# Fitting a nanobody to the strands of ribosomal protein uS17

An exposed stretch of β-sheet poses a mixed chemical problem: its free backbone groups need hydrogen-bond partners, while its side chains place greasy valines and tyrosines beside charged lysines and glutamates. A nanobody faced such a surface on uS17, a protein of the small ribosomal subunit of Staphylococcus aureus.

Target sequence: MSERNDRKVYVGKVVSDKMDKTITVLVETYKTHKLYGKRVKYSKKYKTHDENNSAKLGDIVKIQETRPLSATKRFRLVEIVEESVII

Starting nanobody: EVQLVESGGRLVRTGGSLRLSCAASGRTISRYSIGWFRQAPGKEREVVAAINWSGGSTWHADFVKGRFTISRDNAKNTVYLQMNSLKPEDTAVYYCAAGYIIGDDFYVLYWGQGTQVTVSS

Every structure here was predicted, and every effect came from comparing computed interfaces rather than from measurement. Numbering is sequential along each chain, not by an antibody scheme.

At the start, the binder's CDR3 ran alongside the target, with D104, F106 and V108 pairing backbone to backbone with target T32, Y30 and E28. Each mutant made swaps in the incumbent, the best nanobody so far.

## R31N + I101R + D105E + Y107N

In CDR1, R31 grazed target V81 and E82. In CDR3, I101 had no lasting partner, D105 formed a salt bridge with target K31, and Y107 lay across target Y10, V11, V27 and T29. Swapping all four was expected to hurt badly. The model found no reliable pose, so contacts could not explain why.

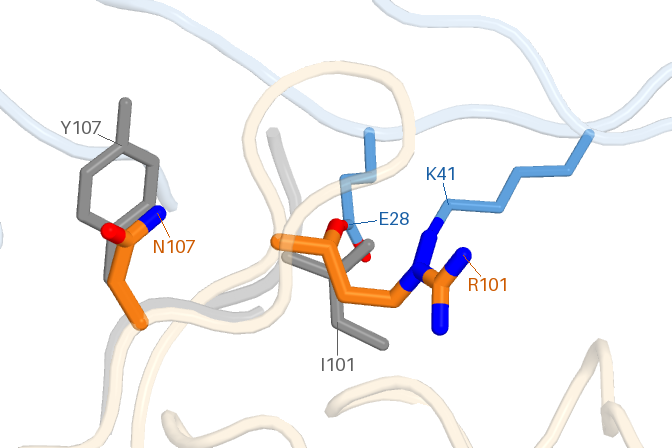
Y107N and I101R near target E28 and K41, with the old binder laid onto the new pose (old side chains gray, new orange, target blue). Throughout, dashed lines are the polar contacts of just the one model drawn; the text goes by what most predictions agree on, which may be fewer bonds.

## S33N + I101R + D105E + Y107N

The same CDR3 swaps came with one at S33, a CDR1 residue without a steady partner. Binding was about as likely as before, by the model. N107 hydrogen-bonded to target T29 and the V11 backbone, E105 kept the salt bridge and reached target Y42, and R101 met target T32. These gains may only have offset the lost tyrosine packing.

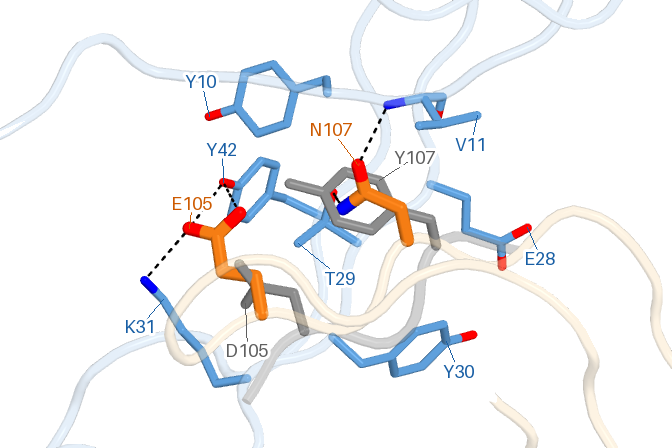
Y107N and D105E with target Y10, V11, T29, K31 and Y42.

## D105L + Y107V

Aliphatic side chains replaced the aspartate paired with target K31 and the tyrosine covering target V11 and its neighbours. This mutant was less likely to bind, by the model, and had no dependable pose. The lost charge, the lost ring or both could have been responsible.

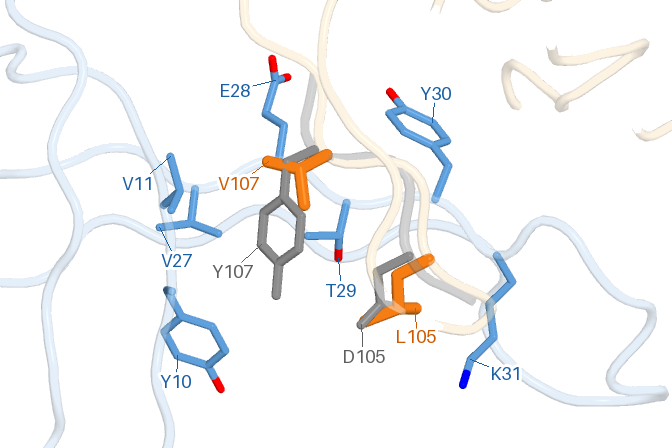
Y107V and D105L with target Y10, V11, V27, T29 and K31.

## G55S + I101R + D105E + Y107N

Here the three recurring CDR3 swaps accompanied one at G55 in CDR2, which had no regular contact. The combination was expected to help greatly and became the incumbent.

N107 bonded to target T29 and the V11 backbone, while E105 packed against target T29 and paired with K31. In CDR1, T28 engaged target E82 as R27 lost its salt bridge there, and R31 bonded to the target V81 backbone. S55 found no partner, so the contacts left unclear why the mutants sharing these CDR3 swaps fared so differently.

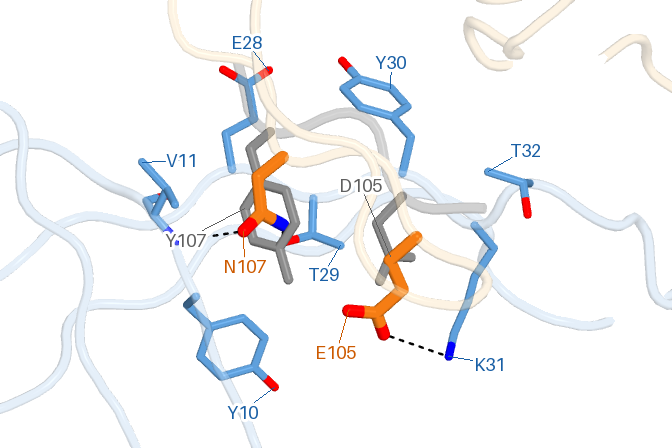
Y107N and D105E with target Y10, V11, T29 and K31.

## W59H + D104Q

W59 in CDR2 rested on target T32; D104 bonded to that threonine through its backbone, touched target H33 and now paired with target K31. The swaps were expected to make little difference. The salt bridge went, but the other contacts at both positions survived, suggesting that this charge was dispensable.

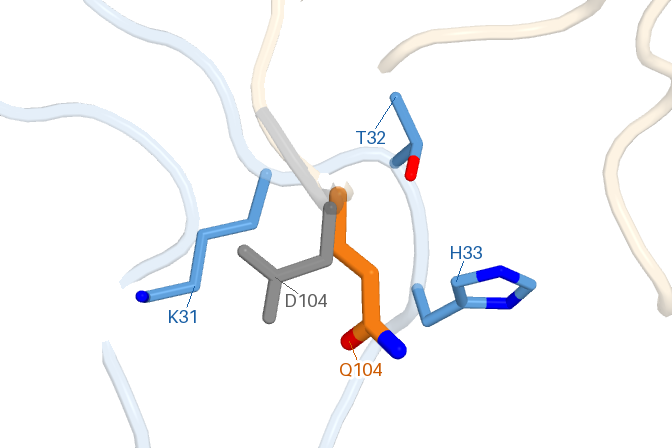
D104Q with target K31, T32 and H33.

## R31N + N107T

R31 held the target V81 backbone, and N107 linked target V11 and T29. By the model, changing both made binding less likely. N31 lost contact, and T107 merely leaned on target T29, so hydrogen bonds missing at either site could have mattered.

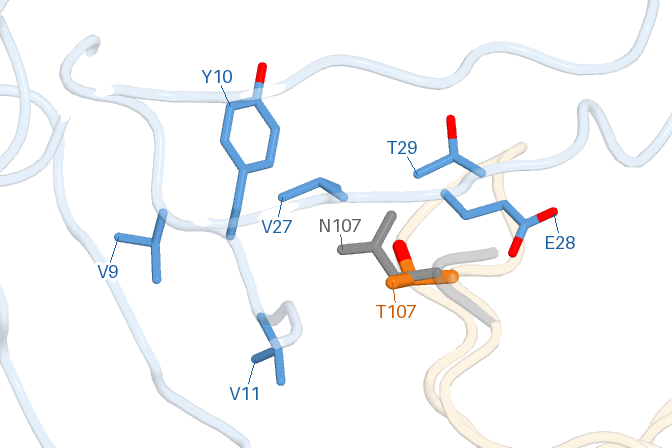
N107T with target Y10, V11 and T29.

## N107T

The asparagine linking target V11 and T29 was next swapped alone. This too was expected to hurt. Threonine bonded to target T29 but not to the V11 backbone, probably because its short, branched side chain could not span both as the amide had.

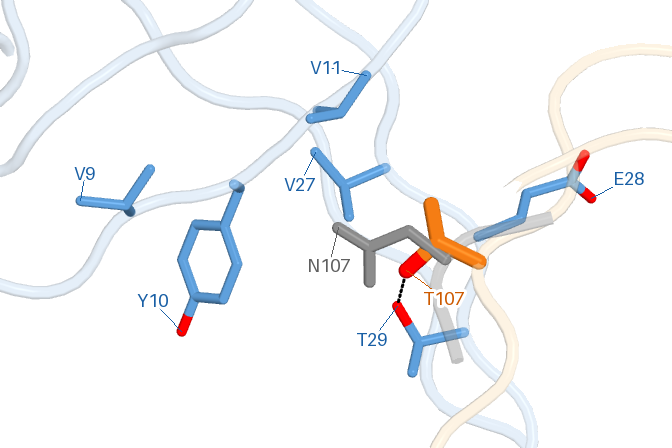
N107T with target V11, V27 and T29.

## D104H

D104 used its backbone on target T32, packed against H33 and offered its charge to K31. Histidine left the modelled chance of binding essentially unchanged. Of those contacts only the bonds to T32 remained, which pointed to the main chain as this position's main contribution.

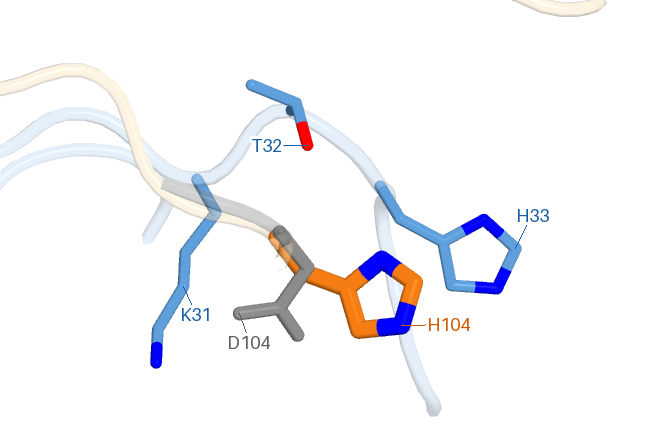
D104H with target K31, T32 and H33.

## Y100R

Y100 in CDR3 sat against target V11. Arginine was expected to help, and it was carried forward. It kept that packing, despite approaching the like charge of target K62. Meanwhile, R31 traded its backbone bond for a salt bridge with target E79, and N107 gained a bond to the target E28 backbone, so the benefit may have been indirect.

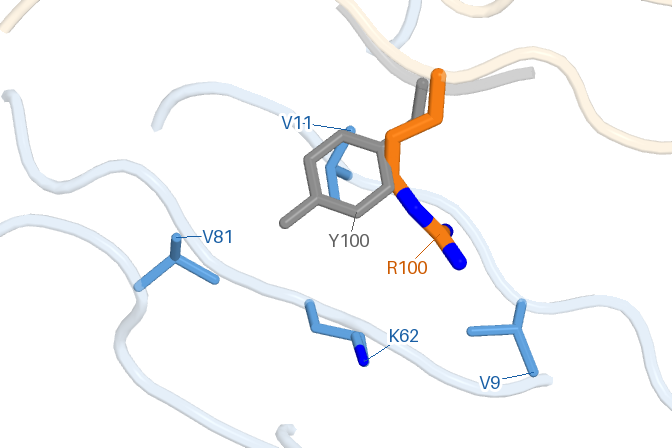
Y100R with target V9, V11, K62 and V81.

## E105L

E105 both packed against target K31 and paired with its charge. With leucine, binding was far less likely, by the model. The packing persisted without the salt bridge, and R100 slipped off target V11. A carboxylate apparently suited this lysine better than hydrocarbon alone.

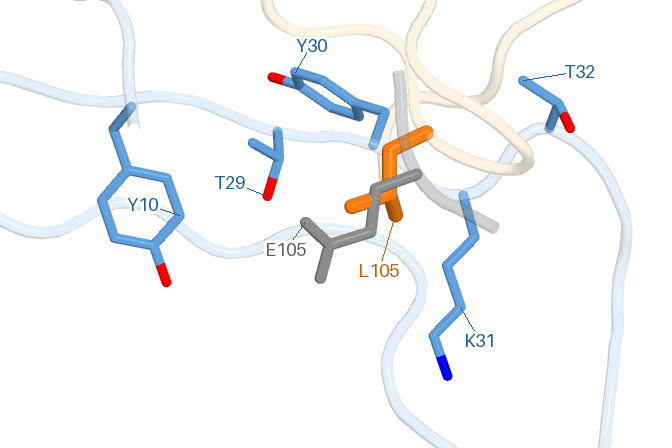
E105L with target Y10, T29 and K31.

## D104Q + F106M + N107I + Y110V

D104 and F106 paired with the target backbone at T32 and Y30, N107 bonded to it at V11 and E28, and Y110 held target E82. These swaps were expected to hurt severely. No credible pose emerged; the lost polar groups at 107 and 110 were plausible causes, but neither was isolated.

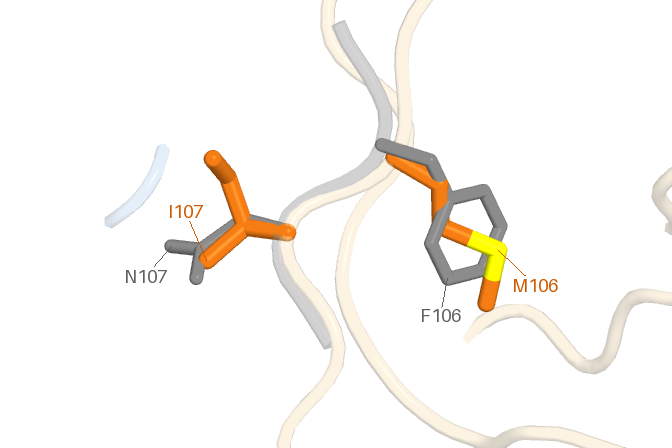
N107I and F106M, with the old binder laid onto the new pose and no target residue near enough to draw.

## Y110I

Y110, at the end of CDR3, packed against target E82 and hydrogen-bonded to it. The model made the isoleucine mutant much less likely to bind. I110 had no stable contact, and binder Y32 also lost its bond to E82. Tyrosine's reach and hydroxyl seemed to support a cluster of donors around that carboxylate.

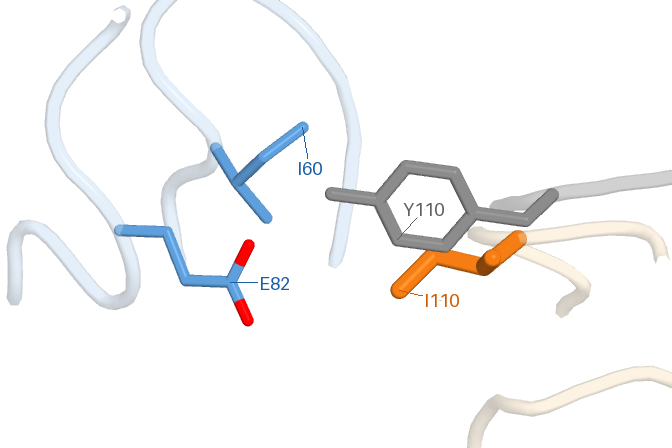
Y110I with target I60 and E82.

## R31N + E105L

R31 and E105 formed salt bridges with target E79 and K31, respectively. Replacing them was expected to hurt, though with some doubt. N31 bonded to the target V81 backbone, and L105 lay against target Y10, T29 and K31. A new salt bridge from binder D62 to target K34 may have partly offset the lost ones.

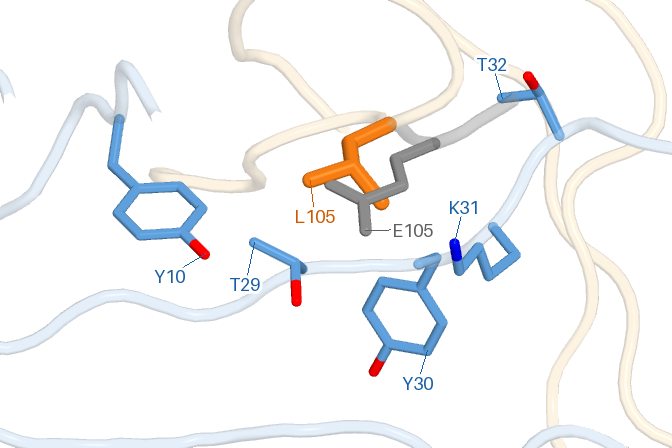
E105L with target Y10, T29 and K31.

## G99D + R101K + E105L + N107V

G99 and R101 lacked steady partners, whereas E105 held target K31 and N107 the target backbone. The mutant was far less likely to bind, by the model. In a shifted pose, D99 bonded to target Y30, K101 stayed free, and L105 and V107 offered only packing, probably a poor substitute for polar bonds.

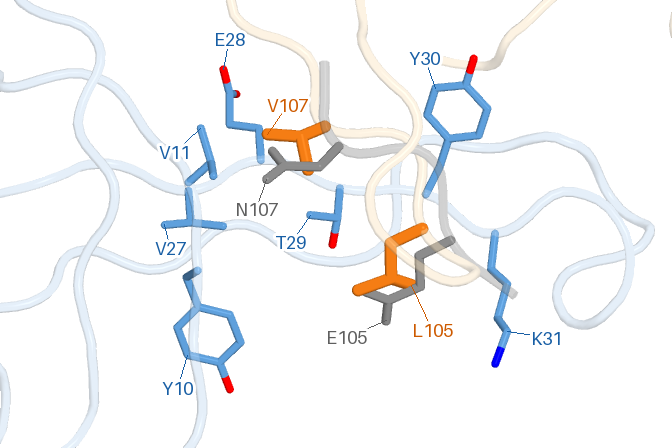
E105L and N107V with target V11, T29 and K31.

## T28N + W59N + N107V + L109S

T28 bonded to target E82, W59 touched target T32, N107 gripped the target backbone, and L109 covered target V11, G12 and I60. This set was expected to hurt greatly. The model could not place the binder with confidence, leaving the blame unassigned.

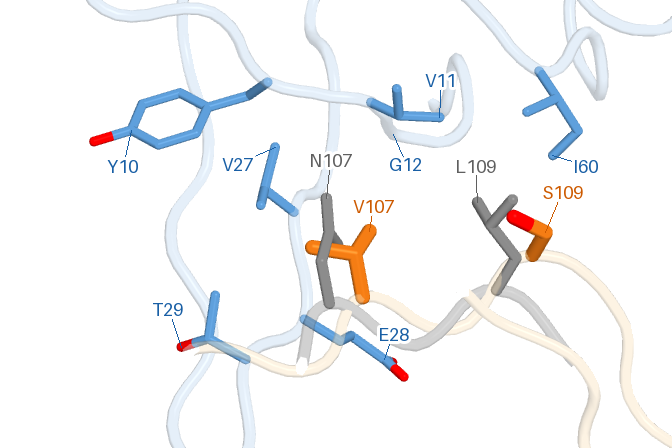
N107V and L109S with target V11, G12, T29 and I60.

## E105V + F106T

E105 paired with target K31, and F106 with the backbone of target Y30. Binding became much less likely, by the model. No trustworthy pose was available to explain it, although the result agreed with earlier losses of the acid at 105.

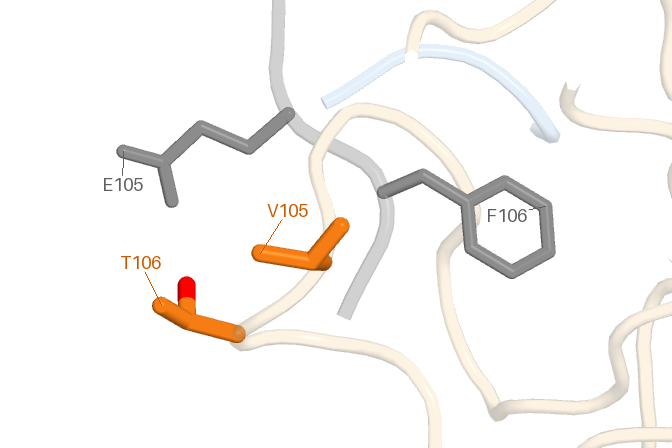
E105V and F106T, with the old binder laid onto the new pose and no target residue near enough to draw.

## G99A + R100Y

G99 had no steady contact, and R100 lay on target V11 near K62. Adding a methyl group and restoring the tyrosine was expected to help, and this mutant became the incumbent.

Y100 covered V11 without the charge repulsion, and E105 gained a bond to target Y42. A99 made no lasting contact. Since arginine had beaten tyrosine beside glycine, alanine probably made the difference, perhaps by stiffening the base of CDR3.

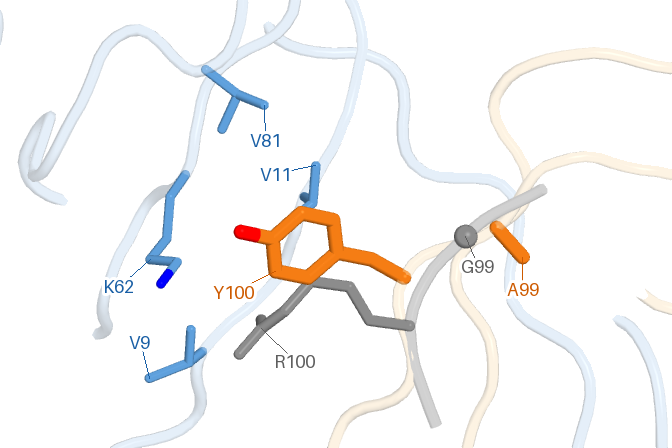
R100Y and G99A with target V9, V11, K62 and V81.

## D104T

D104 still bonded to target T32 through its backbone and touched H33. Threonine was expected neither to help nor to hurt. It preserved those contacts, again suggesting a main-chain role. E105 lost its salt bridge to target K31 without evident cost, so that bridge alone could not explain the preference for glutamate.

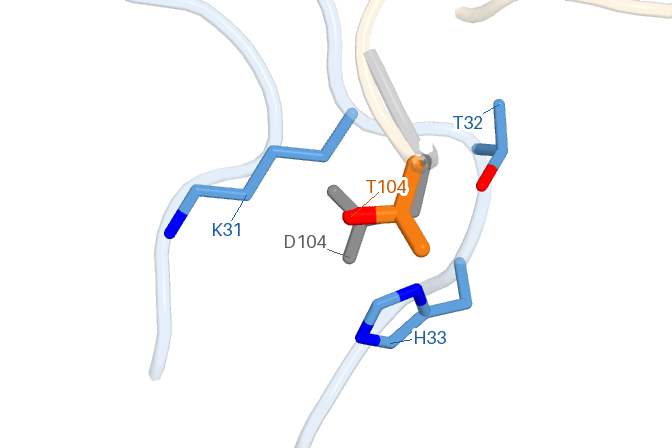
D104T with target K31, T32 and H33.

## G55S + G99A + I101R + D105E + Y107N

The best design carried these five swaps and was far more likely to bind than the starting nanobody, by the model.

Final sequence: EVQLVESGGRLVRTGGSLRLSCAASGRTISRYSIGWFRQAPGKEREVVAAINWSSGSTWHADFVKGRFTISRDNAKNTVYLQMNSLKPEDTAVYYCAAAYRIGDEFNVLYWGQGTQVTVSS

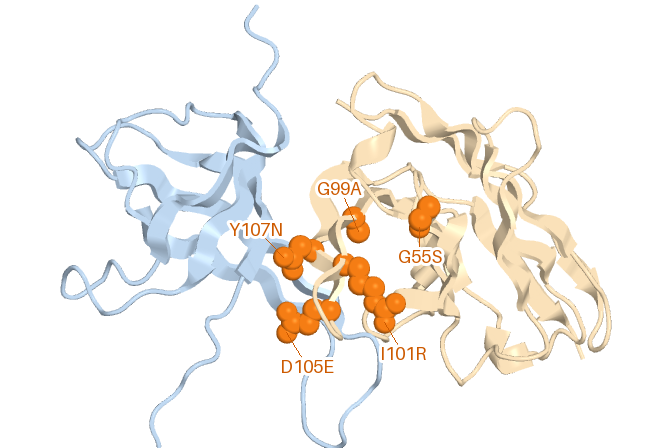
The final complex, with the target pale blue, the binder pale orange and side chains differing from the start as orange spheres.

## What this target wanted

The predictions favored a CDR3 whose backbone at 104, 106 and 108 paired with target T32, Y30 and E28. Along it, they preferred asparagine at 107 to reach the target V11 backbone, glutamate at 105 beside target K31, and tyrosine at 110 to join CDR1 around target E82. Alanine at 99 with tyrosine at 100 suited the loop's base. L109 on target V11 and I60, and framework F37 and W111 on target Y30, supplied packing, though none was tested alone.

Position 104 tolerated glutamine, histidine and threonine. What the predictions disfavored was shortening 107 to threonine, or exchanging the polar groups at 105, 107 and 110 for purely aliphatic side chains, although at 107 that exchange was only tried alongside other swaps.